Biochemist: Which surface of FecR, the iron dicitrate transport regulator from Oxalobacteraceae, does this minibinder cover?

Target: MSTAIDAHAAHEAAHWMMRLQGGELDDASRQALARWRARHPRNEAAWQRAEQVCRTFGMLSAPLAMPVLDRPARVQRRATLKPLAVLIVAGPAGWAMLKVAPWQEWTADLRTATGEIRHLTLADGSRLSLNTASAADIGFSAALRLVHLRAGEIHVATAPDPHPGRRPFIVRTSNGSVRAIGTRFTVRQDASLLGARTHVAVAQGAVEVRPAEGRPVILQAGWQASFDAAAASTPQPLAPHANAWLKGLLYADDTPLADVLAQLARYRHGVVRCDPAVARLRVSGVYQLRDTDALLALLQASLPIRVRRPSRFWISVEPA

Starting binder: SREEEIRRLQARAIMLLGQMFVASYIIEDDPEVTDENREKMKRELAQLLREFRETKRRIAELQ

Computed backbone of the complex, before any changes:
Amino acid sequence: MSTAIDAHAAHEAAHWMMRLQGGELDDASRQALARWRARHPRNEAAWQRAEQVCRTFGMLSAPLAMPVLDRPARVQRRATLKPLAVLIVAGPAGWAMLKVAPWQEWTADLRTATGEIRHLTLADGSRLSLNTASAADIGFSAALRLVHLRAGEIHVATAPDPHPGRRPFIVRTSNGSVRAIGTRFTVRQDASLLGARTHVAVAQGAVEVRPAEGRPVILQAGWQASFDAAAASTPQPLAPHANAWLKGLLYADDTPLADVLAQLARYRHGVVRCDPAVARLRVSGVYQLRDTDALLALLQASLPIRVRRPSRFWISVEPA
Amino acid sequence: SREEEIRRLQARAIMLLGQMFVASYIIEDDPEVTDENREKMKRELAQLLREFRETKRRIAELQ
């Protein structure tokens, strides 16, 4: 049964494969891999392709264990927020439902497809935007306003909590947490489960970044940083136009072509290749993310490059 | 720093490997791919592999 390989699942499979190349997985990690493979057919498909590729190119130094990474007999519950998945309902009925819903608990499972950007207002009045190929669980409880970012990138503009307890607003990732202090900020998870980094950029206010196993640090407006489970990186000044995607725009200002193409690739299915010979060409302009074909055409018109399309899922950018 | 460089290279290696998985699927299973284009695409996949191996080598050199 042939199914298209999901790029997010392929990225997660790559994370697992890199861990295997680093040596034998412990029992907890083997169980986590089995749970991930069983979670969705797209993950198993990505894993089977990953095994095939790695076998073909001799990338696994140790044989896969027997039993070969099997489906778990029992999956640990990680979806503790699953009981009350609620989508935001637009219109008068949706508004009325939000007004009468118990505010001690509000849950939702939010997703965006590749190329989709969503904007919504949460139950507390905060604004949440999901960038391309993102997945987040919302779990507002009596104690906190939780957003669990499973994949991709979100932007948050917090509102004062209407709840009398003034619940903290927390974005949790696989690397730790980010607590809002009256803020506008962006959180991006490189991979949902595998020790990738979380990237945080603060446009207004401040956040507390708390690595899962490390000391918290405060990140002020105008700064960005990344963190893994152990520690946060040295803060860097916020990149200009970092949140242009909120308006569906990609800003490039003297930006290497390879970096522009890497951003463009986030909004398309398939593969975008950049020949190293043209990777350092400089791009300046403002482009609409909703039409990445037009973006490629504009690049081809303004740079000494050729855009080849051997299939609808494969873009090769090479010297003209 | 050296630790930041290692982390950056590890992220790149994972990205390259994931791209190789998707590329392999397209080469083998996309019906739009002609025989002529398949050979060119296989050469591009080979380039991804070289970039991946170079990235891993740089990681090993740093620690």

Structural biologist: Its two helices cover a largely nonpolar helical patch around target A14, M18 and F57, the N-terminal tail, and strands around W314, with arginines along the rim. Every structure and ranking here is computed, not measured.

Biochemist: Binder Y25, in helix 1, hydrogen-bonds to target S2 and the T3 backbone and lies against T3, A4, I5 and R49. What does Y25W do?

Structural biologist: It ranks higher and becomes the current lead. Tryptophan keeps the T3 bond, loses S2 and R49, and reaches target F313, while binder E28 picks up R49 and Q52. The larger ring may help bridge the tail and the F313 loop.

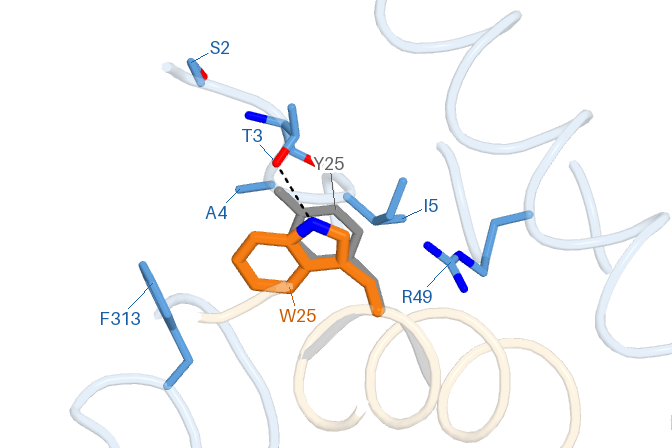
Y25W with target S2, T3, I5, R49 and F313, showing the old side chain in gray, the new in orange and target residues in blue. Each close-up shows one of several predicted models, with close polar atoms joined by dashes; the text goes by what most predictions agree on, which may be fewer bonds.

Biochemist: Binder L17 rests on target A14, M18 and M59. How does L17K fare?

Structural biologist: This mutant ranks lower and cannot be placed reliably on the target. Burying a charge in that nonpolar patch is probably costly.

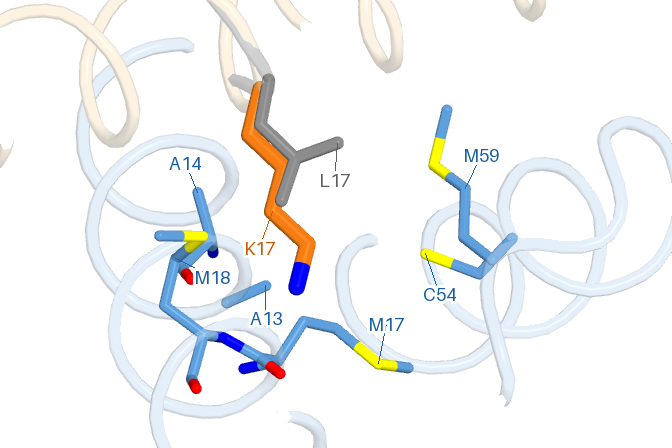
L17K overlaid on the earlier pose, with target A14, M18 and M59.

Biochemist: In helix 2, K56 hydrogen-bonds to target Q21. What about K56Y?

Structural biologist: It ranks lower. Its placement is uncertain, so I can only suggest that a rigid ring substitutes poorly for the flexible lysine.

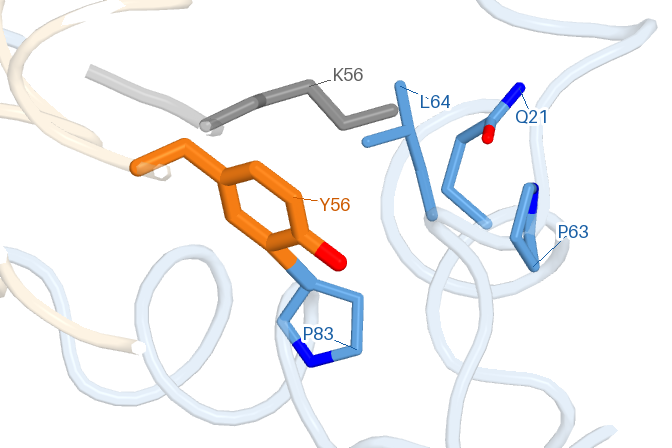
K56Y with target Q21, P63, L64 and P83.

Biochemist: Binder G18 grazes target A10 and A14, and V33, in the binder's loop, grazes P310 and S311. And G18S/V33I?

Structural biologist: That ranks far higher, and both replacements join the current lead. Serine sits against target A10 and H11, while isoleucine only brushes P310. Binder Q19 gains V271 and W314, as I26 loses V271 and I27 loses W314. Serine may fill a gap and steady helix 1, but neither replacement is tested alone.

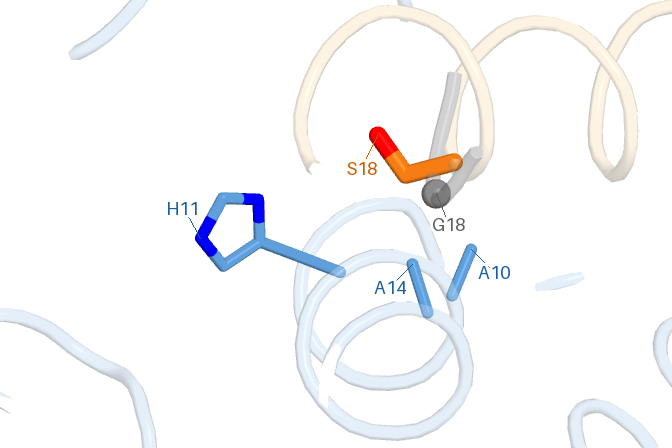
G18S with target A10, H11 and A14.

Biochemist: The binder's loop residue P31 touches target M1. What happens with P31K?

Structural biologist: The ranking hardly moves, so proline stays. Lysine finds no lasting partner, suggesting the M1 contact matters little.

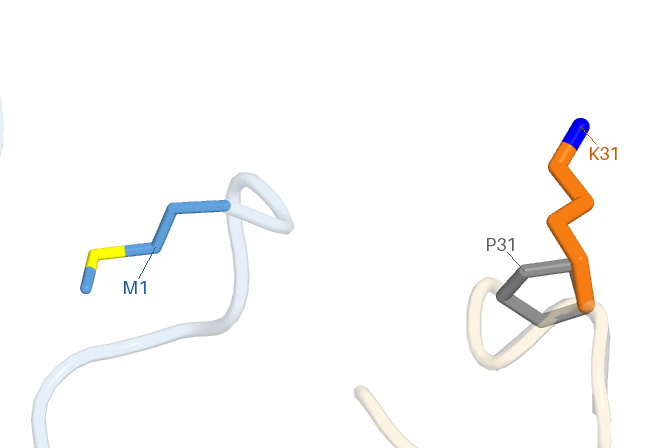
P31K with target M1.

Biochemist: Binder M20 meets target V53, F57 and M59. How about M20I?

Structural biologist: It comes out about level and is not kept. The shorter isoleucine retains only M59, so methionine's full reach seems dispensable.

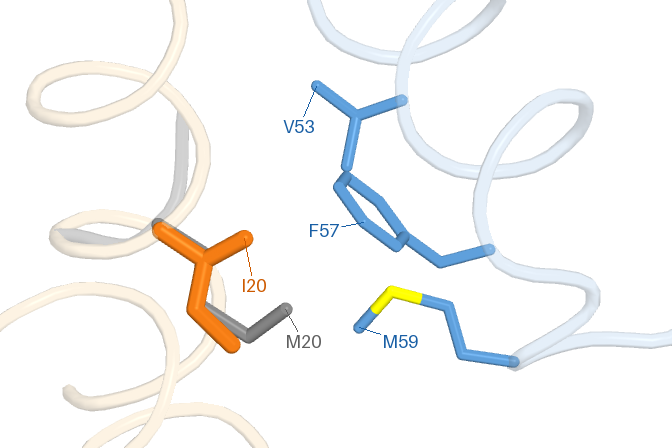
M20I with target V53, F57 and M59.

Biochemist: Binder V22 contacts target I5, V271 and W314, and binder M41 contacts P310 and W314. Where does V22T/M41L rank?

Structural biologist: Lower than the current lead. Both positions keep their partners, though binder Q19 loses W314 and S18 trades A10 for a bond to the H11 backbone. A hydroxyl in nonpolar surroundings could be responsible, as could leucine's branched shape.

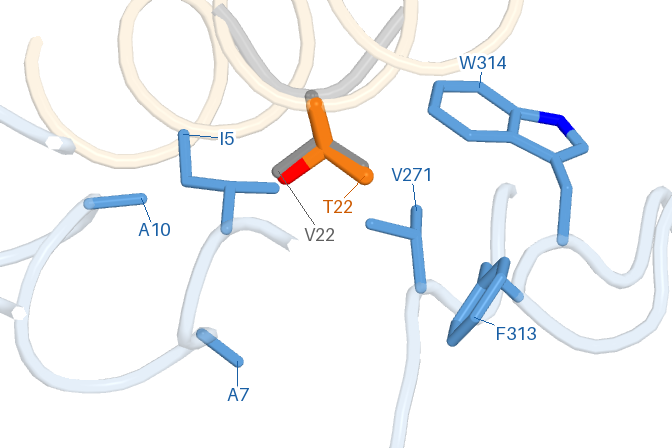
V22T with target I5, V271 and W314.

Biochemist: Back to binder L17, against target A14, M18 and M59. What does L17A do?

Structural biologist: It ranks about the same, and leucine stays. Alanine scarcely reaches A14 and M59, so lysine's problem is probably its charge or length more than lost packing.

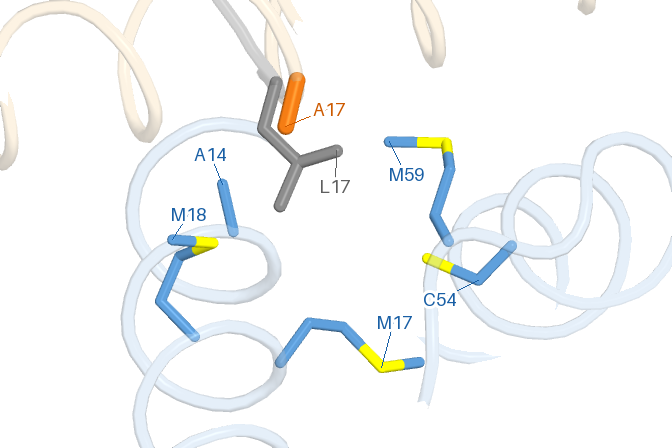
L17A with target A14, M18 and M59.

Biochemist: K40, in helix 2, sits near the similarly positive target R308. What about K40Y?

Structural biologist: This mutant ranks higher and takes over as the current lead. Tyrosine lies against target R308, P310, S316 and E318 and hydrogen-bonds to S316 and E318, while binder E44 loses its S316 bond. Relief of repulsion and added packing plausibly both help.

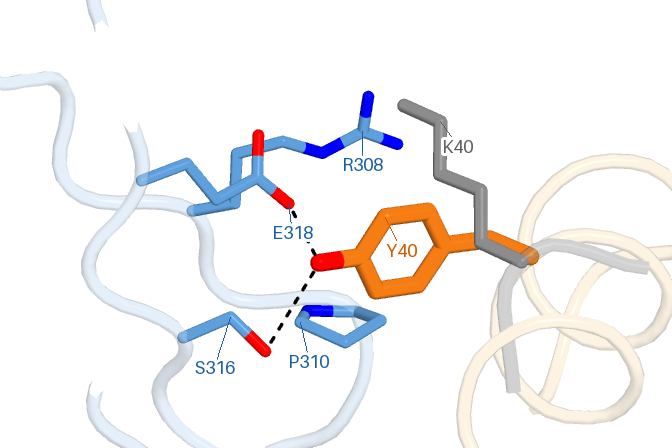
K40Y with target R308, P310, S316 and E318.

Biochemist: Binder D29 forms a salt bridge with target R49, and binder L48 leans on R273 and W314. And D29S/L48A?

Structural biologist: There is no clear change, and neither is kept. Serine hydrogen-bonds to R49, and alanine just skims R273. New contacts, including binder Q19 against R273, may compensate.

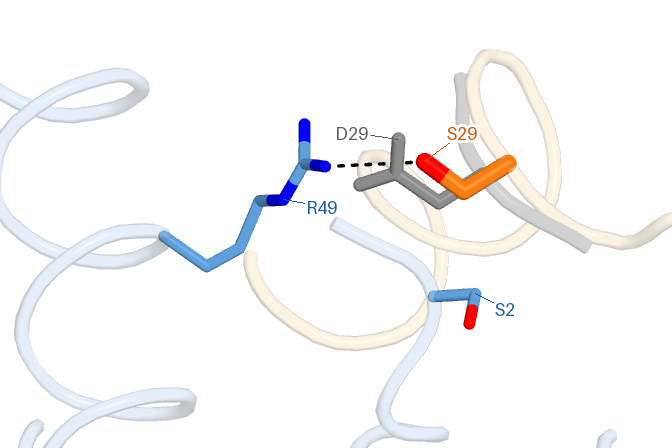
D29S with target S2 and R49.

Biochemist: Binder R53 now only brushes target F57. How does R53H do?

Structural biologist: It roughly ties with the current lead, which stands. Histidine makes no consistent contact, but there seems little to lose.

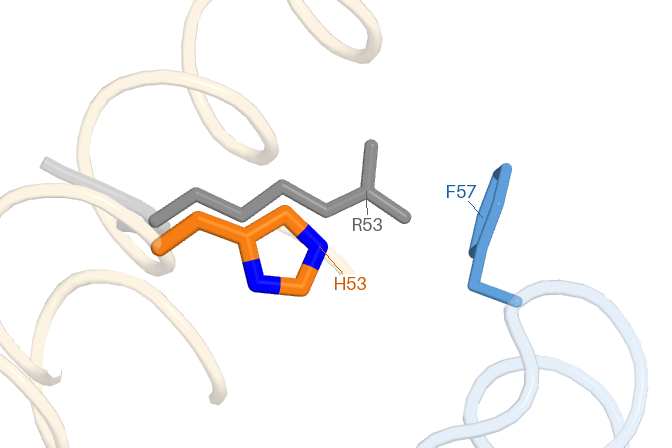
R53H with target F57.

Biochemist: Binder I14 lies along target H11, A14, H15 and M18. What about I14E?

Structural biologist: The rank is much the same, so isoleucine remains. Glutamate still touches H15 and M18, and a hydrogen bond to H15 perhaps offsets the lost packing.

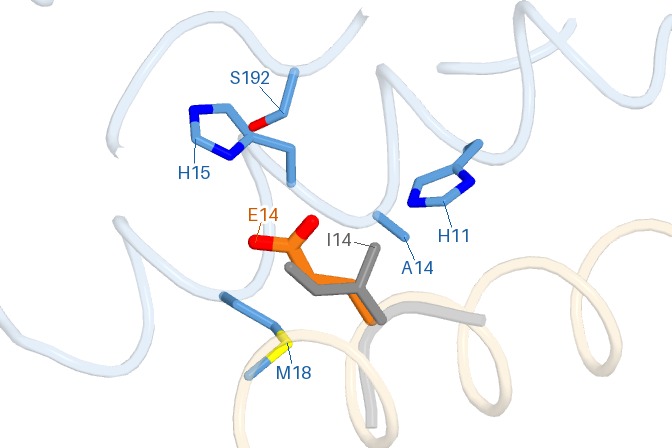
I14E with target H11, A14, H15 and M18.

Biochemist: In the binder's loop, E32 pairs with the charge of target R312. And E32M?

Structural biologist: It ranks about even and is left out. The salt bridge goes with nothing in its place, so it probably contributes little.

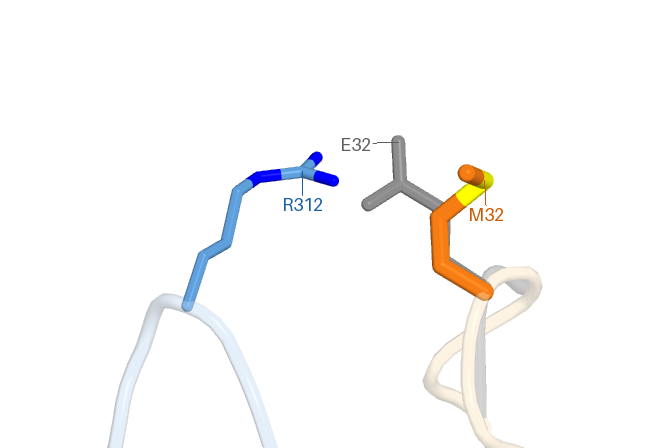
E32M with target R312.

Biochemist: Binder W25 touches target T3, A4, I5, R49 and F313, while binder Y40 covers R308, P310, S316 and E318. What does W25N/Y40W do?

Structural biologist: The ranking holds roughly steady, and the current lead stays. Asparagine touches I5 and hydrogen-bonds to R49. Tryptophan covers R308, P310, W314 and S316 without tyrosine's hydrogen bonds. Neither old residue looks indispensable, though a gain could mask a loss.

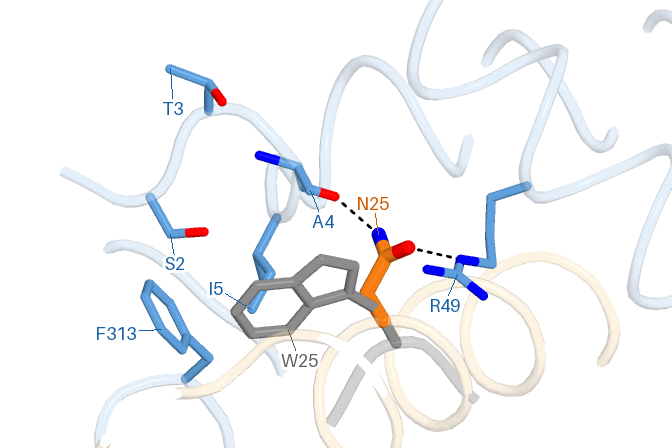
W25N with target T3, A4, I5, R49 and F313.

Biochemist: Binder I33 makes only glancing contact with target P310. How does I33F fare?

Structural biologist: It ranks lower. Phenylalanine also just grazes P310, so local contacts don't explain it. Binder S24 and W25 lose their bonds to target R49 and T3, hinting that the bulk shifts helix 1.

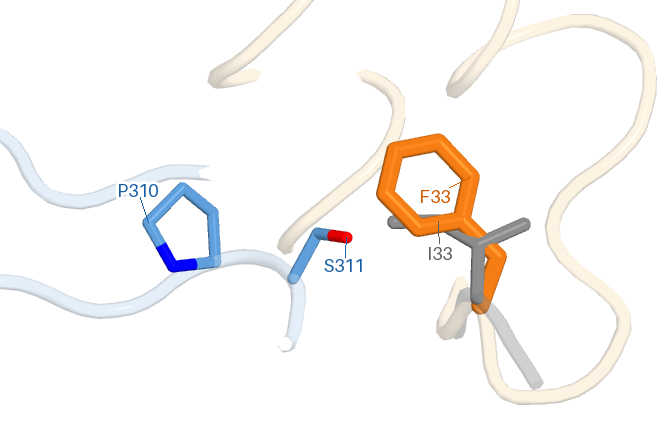
I33F with target P310 and S311.

Biochemist: Which design is best overall?

Structural biologist: The one carrying G18S/Y25W/V33I/K40Y, which ranks far higher than the start and has a confidently predicted interface.

Its sequence: SREEEIRRLQARAIMLLSQMFVASWIIEDDPEITDENREYMKRELAQLLREFRETKRRIAELQ

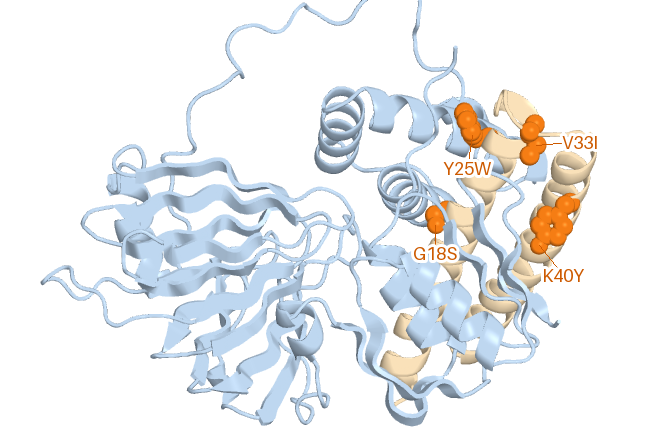
The whole final complex, with the target pale blue, the binder pale orange and changed side chains as orange spheres.

Biochemist: So what does this target want from a binder?

Structural biologist: The predictions favor a nonpolar core, with binder F21 and F52, both untested, on the helical patch, and V22, I26 and M41 around target W314. They favor aromatics beside it: tryptophan at 25 between the tail and F313, and tyrosine in place of lysine at 40, near R308. Small serine at 18 is favored together with isoleucine at 33. Acidic binder residues face target R49, R273 and R312, although some of those salt bridges appear expendable, and binder positions 14 and 20 tolerate reduced packing.

The predictions argue against lysine at 17, phenylalanine at 33, tyrosine in place of the Q21-bonding lysine at 56, and the V22T/M41L pair.